The target was a lipocalin-like protein from Larkinella.

Target sequence: MKKVLLFLFVLIAFAACKKDNNDPQPDEKPVATPAEKVAGTYKLSSFHFIEGANEVELPTLPLVEGGKTVASGTAKMTKKSDGKVGLDLSLFIEGEGNVSLLEDQVIEVREVGSNFGLYVDGQRIGDADGGFIIFNISEKDPDTGEELKLAFNAKK

Starting nanobody, numbered sequentially rather than by an antibody scheme: QVQLQESGGGLVQAGGSLRLSCATSTHISDLKGIAWFRQAPGKEREFVAVLKLLNDTADYANSVKNRFTISRDNAKNTVYLQMNSLKPEDTAVYYCAALKNVLGYRKTSGYGNWGQGTQVTVSS

All structures and outcomes were computed, not measured in the laboratory.

## Design 1

The starting nanobody received L54I, V102I and Y105S. Its Val102, in CDR3, had packed against target Phe49 and Leu101 and formed a backbone hydrogen bond with the latter, while its Leu54 and Tyr105 had only grazed the target. The combination was computed to be strongly unfavorable. No reliable pose emerged to explain why, and the starting sequence remained the current lead.

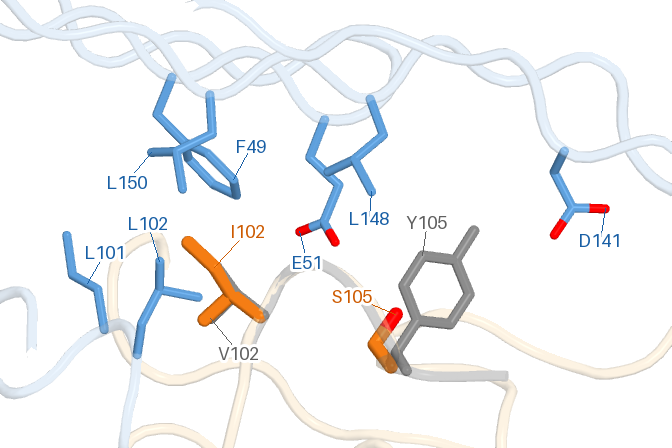
V102I and Y105S (old side chains gray, new orange) are shown with target Phe49, Glu51 and Leu101 (blue). Throughout, dashed lines are the polar contacts of just the one model drawn; the text goes by what most predictions agree on, which may be fewer bonds.

## Design 2

This design combined N55R, N101D and Y105P. Binder Asn55 had hydrogen-bonded to target Glu51, which Tyr105 brushed, and binder Asn101 to the backbone of target Glu103. The substitutions were expected to hurt greatly. The complex could not be modelled confidently, although an aspartate near Glu103 or a backbone-restricting proline may have been poorly tolerated.

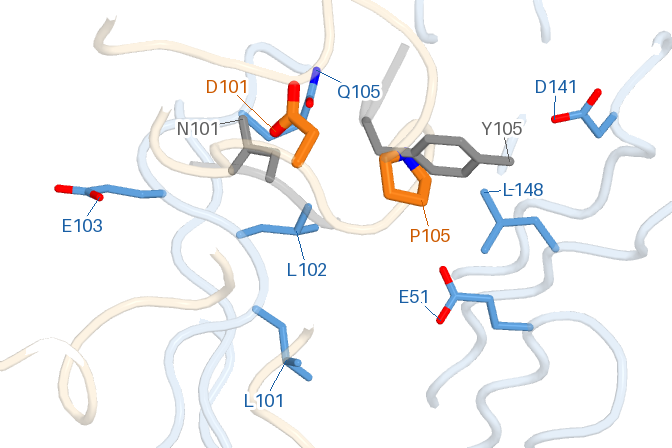
N101D and Y105P are shown with target Glu51, Leu102 and Glu103.

## Design 3

N55F replaced the CDR2 asparagine that had hydrogen-bonded to target Glu51 and rested against target Asn54. It was computed to be favorable and entered the current lead. Phe55 packed against target Phe49, Glu51, Asn54 and Val56, while binder Leu54 reached Phe49 and binder Lys32 gained a hydrogen bond to target Ser100. Covering this partly hydrophobic strand surface with a broad ring probably outweighed the lost polar bond.

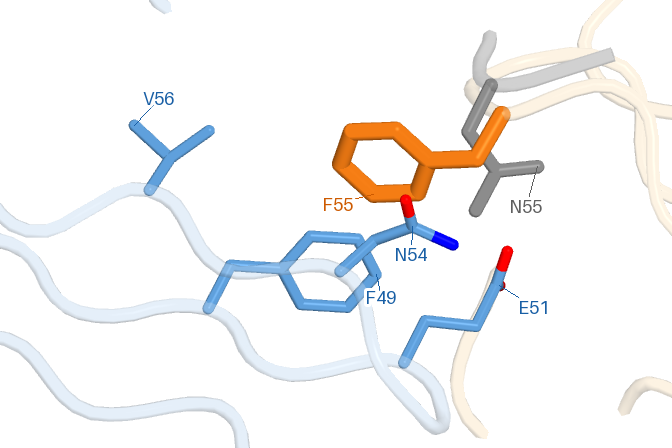
N55F is shown with target Phe49, Glu51, Asn54 and Val56.

## Design 4

F55I replaced that ring, alongside I34V and A58T at binder positions without persistent target contact. This set was expected to hurt substantially. Ile55 still touched target Glu51 and Asn54 but no longer Phe49 or Val56, suggesting that it was too short to span the patch.

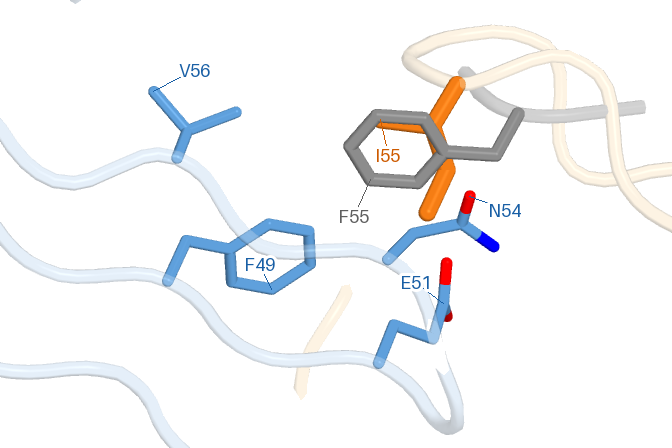
F55I is shown with target Phe49, Glu51, Asn54 and Val56.

## Design 5

F55I was paired with L103I, at a CDR3 leucine that had lain against target Leu102, Ile137, Leu148 and Leu150. The pair was computed to be unfavorable. Ile55 again missed target Phe49 and Val56, and Ile103 lost Leu148. The reduced packing may have outweighed a new hydrogen bond from binder Asn101 to target Gln105.

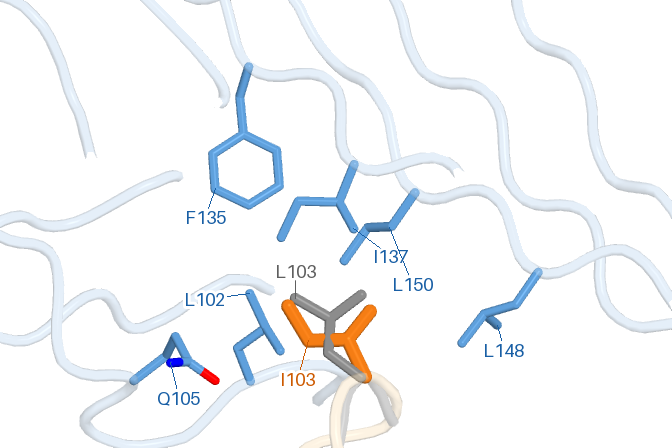
L103I is shown with target Leu102, Ile137, Leu148 and Leu150.

## Design 6

F55I alone removed the ring spanning target Phe49, Glu51, Asn54 and Val56. Its computed effect was strongly unfavorable. Contact with Phe49 and Val56 disappeared, and a salt bridge from binder Lys52 to Glu51 did not compensate. The position apparently needed the ring's reach and flat shape as well as hydrophobicity.

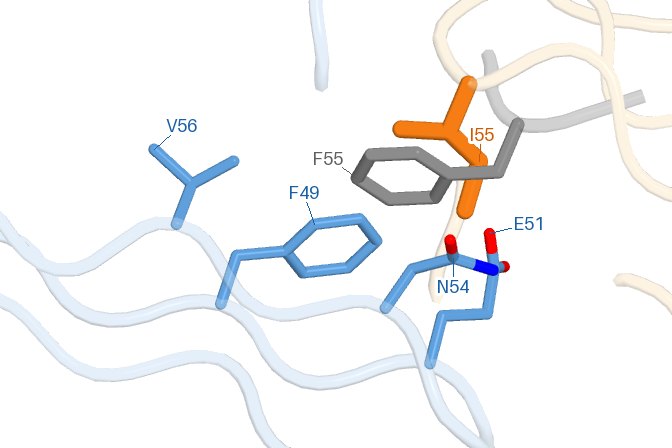
F55I appears beside target Phe49, Glu51, Asn54 and Val56.

## Design 7

L54A and F55Y altered both CDR2 residues touching target Phe49, and R106K changed a binder arginine with no stable partner. Together they were expected to hurt severely. Tyr55 retained only target Asn54, Ala54 met target Phe7 near the N-terminus, and Lys106 formed a salt bridge with target Asp141. Lost CDR2 packing against Phe49 was a plausible cause, though no substitution was isolated.

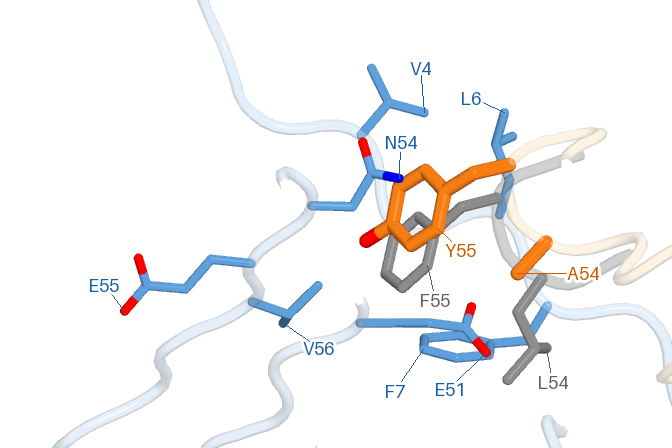
F55Y and L54A are shown with target Phe7, Asn54 and Val56, with the old binder overlaid on the new pose.

## Design 8

F55I, at the ring covering target Phe49 and Val56, was combined with L99T, at a CDR3 residue lacking lasting target contact. The result was computed to be unfavorable. Binder Ser109 gained a hydrogen bond to target Asp121, but Ile55 again left Phe49 and Val56, which probably dominated.

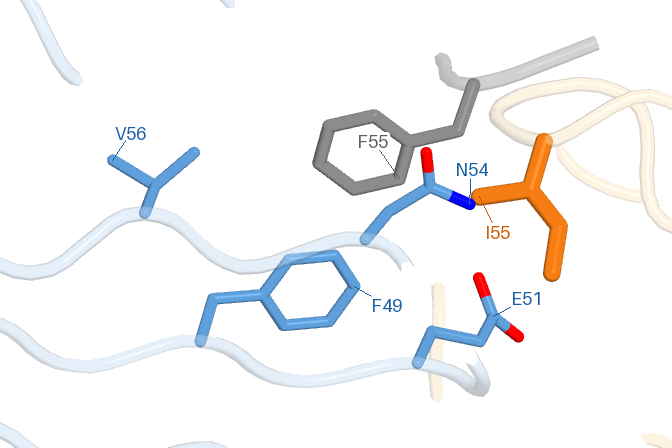
Target Phe49, Glu51, Asn54 and Val56 are drawn with F55I.

## Design 9

L54M, T57I and V102L came next. Binder Leu54 and Val102 had both contacted target Phe49, and binder Thr57 had skimmed target Glu51 and Asn54. The changes were expected to hurt markedly. No dependable pose was obtained, so disturbed packing around Phe49 remained a conjecture.

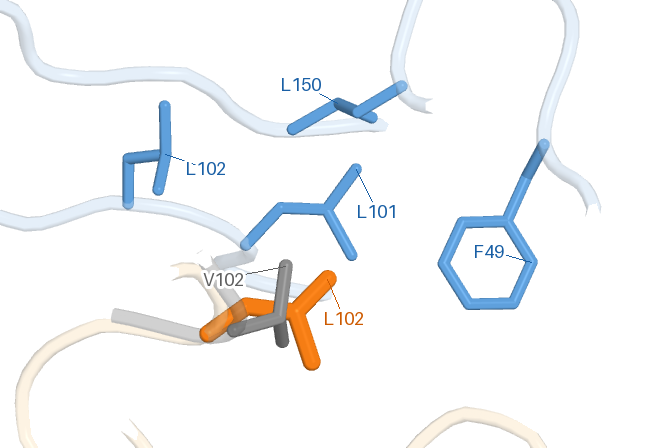
V102L is shown with target Phe49, Leu101, Leu102 and Leu150.

## Design 10

K32V, F55H and K100Y replaced the CDR2 phenylalanine and two lysines. Binder Lys32 had contacted target Ser100 and Leu101, and binder Lys100 had leaned on target Glu103. This design was computed to be highly unfavorable. The binder could not be placed reliably, leaving no contacts to explain the result.

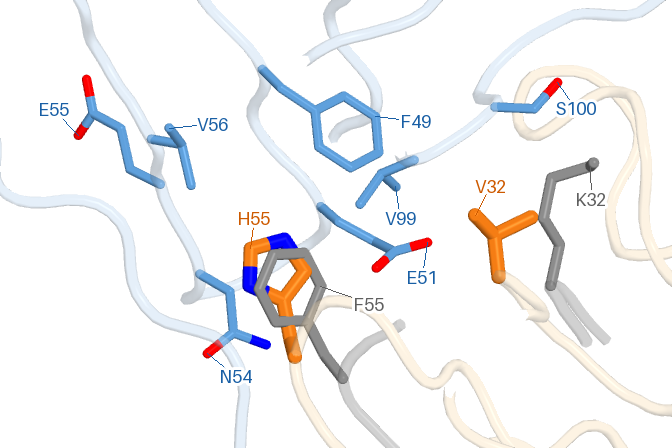
F55H and K32V are shown with target Phe49, Val56 and Ser100.

## Design 11

I28L changed a CDR1 residue without sustained target contact, and L103I changed the leucine against target Leu102, Ile137, Leu148 and Leu150. The pair was expected to help and joined N55F in the current lead. Ile103 packed against target Leu102, Gln105 and Leu150, while binder Asn101 and Thr57 gained hydrogen bonds to target Gln105 and Glu51, respectively. The β-branched side chain may have seated CDR3 better, but its effect was not separated from that of I28L.

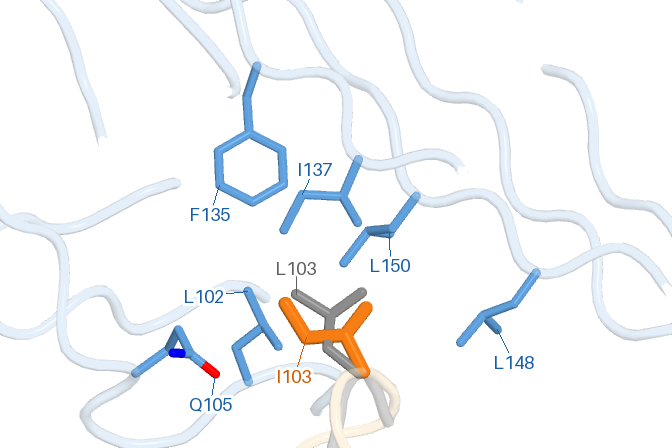
L103I is shown with target Leu102, Gln105 and Leu150.

## Design 12

K32R, I34V and L99T were introduced together. Only binder Lys32 had consistently engaged the target, through a hydrogen bond to Ser100, packing against Ser100 and Leu101, and a salt bridge with Glu103. The set was computed to be favorable, and all three were carried forward.

Arg32 hydrogen-bonded to the Ser100 backbone, and binder Lys100 took over the salt bridge. Binder Tyr105 replaced Thr57 in bonding to target Glu51, and binder Ser109 bonded to target Asp121. These scattered changes suggested a resettling of the loops that could not be credited to one substitution.

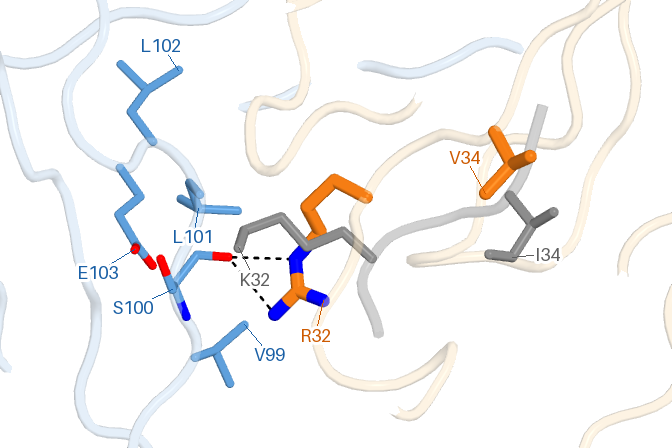
K32R and I34V are shown with target Ser100, Leu101 and Glu103.

## Design 13

R32Y and N101Q replaced residues that had hydrogen-bonded to the target backbone at Ser100 and Glu103, respectively. They were expected to hurt greatly. Tyr32 preserved its bond, whereas Gln101 kept a bond to target Gln105 but lost the one to Glu103. Glutamine's extra methylene may have misaligned the amide, although the tyrosine could also have contributed.

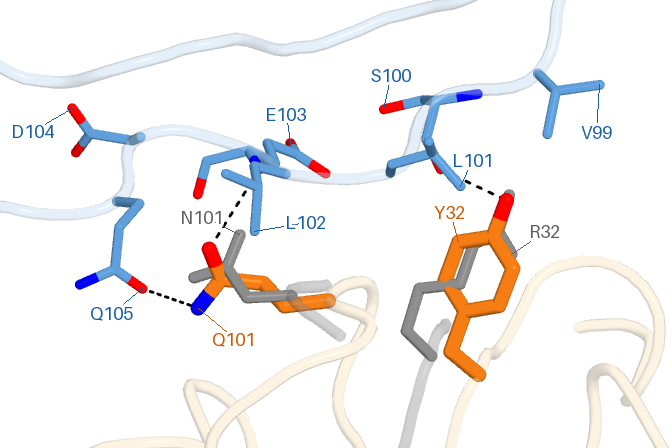
N101Q and R32Y are shown with target Ser100, Glu103 and Gln105.

## Design 14

This design carried R32L, K52N and V102I. Binder Arg32 had bonded to target Ser100, Lys52 had rested on target Glu51, and Val102 on target Phe49 and Leu101. The computed effect was very unfavorable. Leu32 lost the hydrogen bond, Asn52 gained one to Glu51, and Ile102 added contact with target Leu150. Binder Leu54 also left Phe49, and binder Phe55 and Tyr105 lost their Glu51 interactions, so the cost probably arose at several sites.

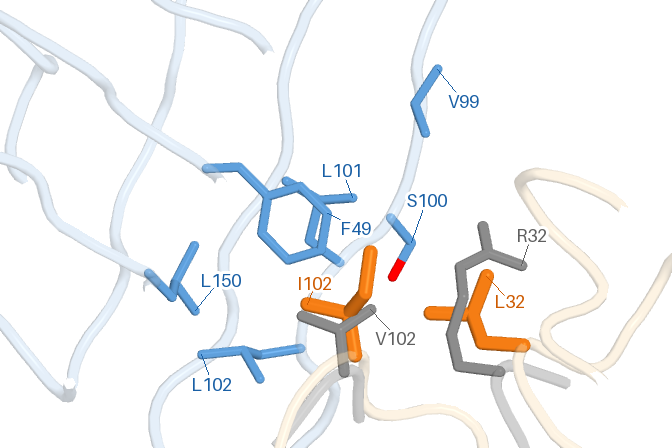
V102I and R32L are shown with target Phe49, Ser100 and Leu101.

## Design 15

I103L restored leucine where isoleucine now touched target Leu102, Gln105, Ile137 and Leu150, and T108V changed a binder residue with no regular target contact. The pair was computed to be roughly neutral and was not retained. Leu103 kept the same partners, suggesting that either isomer fitted in this background.

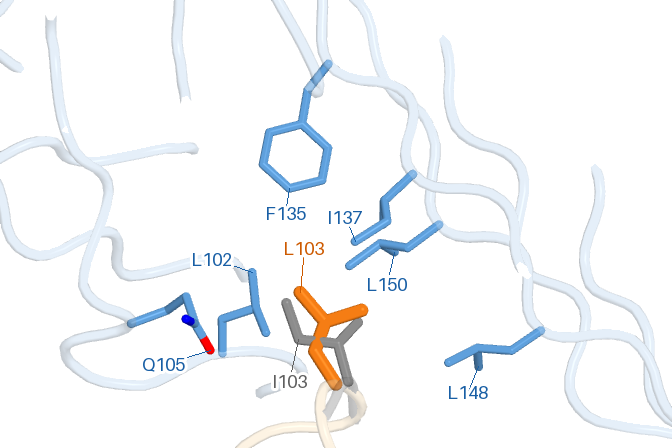
I103L is shown with target Leu102, Gln105, Ile137 and Leu150.

## Design 16

R106K replaced an arginine that, in the current lead, formed a salt bridge with target Asp141. It was expected neither to help nor to hurt appreciably, and arginine was kept. Lysine preserved the bridge, consistent with their shared positive charge.

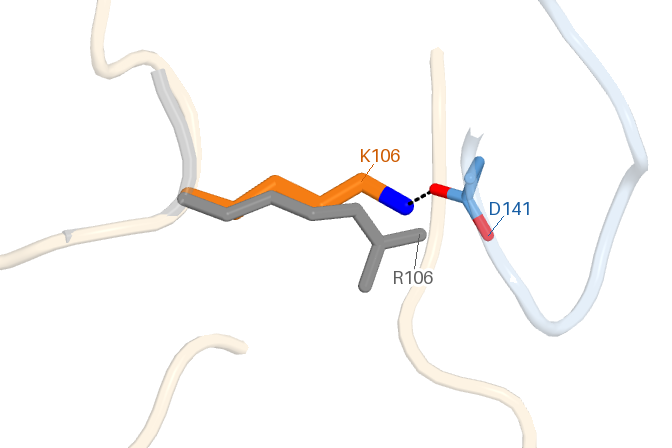
R106K is shown with target Asp141.

## Design 17

R106V placed a short, uncharged side chain at the position paired with target Asp141. The computed effect was negligible, and the current lead stood. Val106 only grazed Asp141, implying that the bridge added little, perhaps because pairing the charges barely repaid their loss of water.

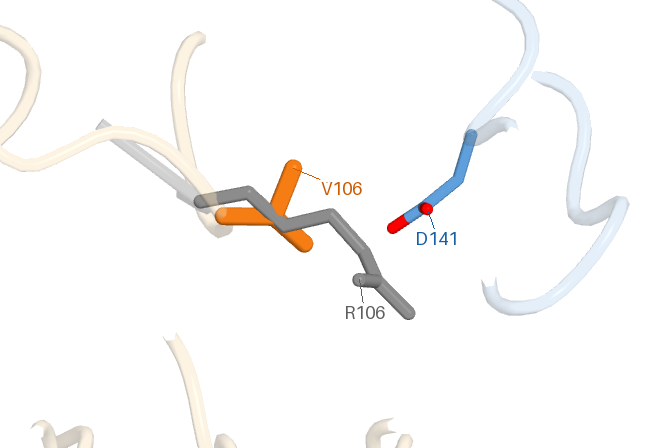
R106V is shown with target Asp141.

## Final design

Design 12 was the best overall, carrying I28L, K32R, I34V, N55F, L99T and L103I. It was computed to be far more favorable than the start, with a confidently predicted interface.

Final sequence: QVQLQESGGGLVQAGGSLRLSCATSTHLSDLRGVAWFRQAPGKEREFVAVLKLLFDTADYANSVKNRFTISRDNAKNTVYLQMNSLKPEDTAVYYCAATKNVIGYRKTSGYGNWGQGTQVTVSS

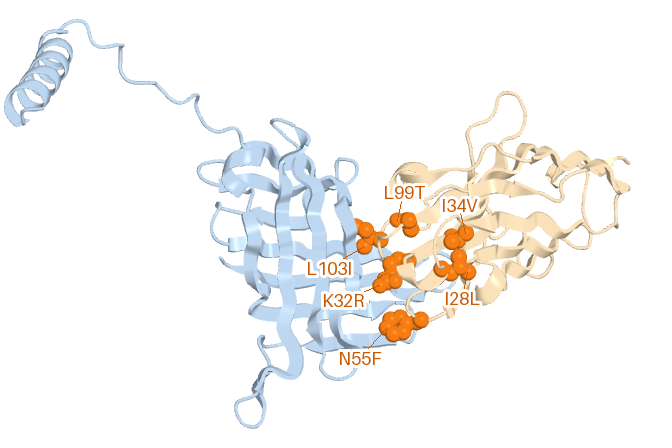
The final complex is shown with the target pale blue, the binder pale orange and the substituted side chains as orange spheres.

The predictions favored hydrophobic packing on the target's strands, supported by hydrogen bonds to their backbone. The clearest preference was for phenylalanine at binder position 55, with binder Leu54 and Val102 joining it around target Phe49. Isoleucine or leucine at binder position 103 suited target Leu102, Ile137 and Leu150. Binder Arg32 and Asn101 supplied polar groups to the target backbone, and binder Lys100 and Lys107 matched target Glu103 and Asp121, whereas charge at binder position 106 appeared dispensable.

The predictions argued most directly against isoleucine at binder position 55. Designs that enlarged binder Val102, replaced Asn101 or Leu54, or put tyrosine, histidine or arginine at position 55 were also disfavored, although each carried other substitutions.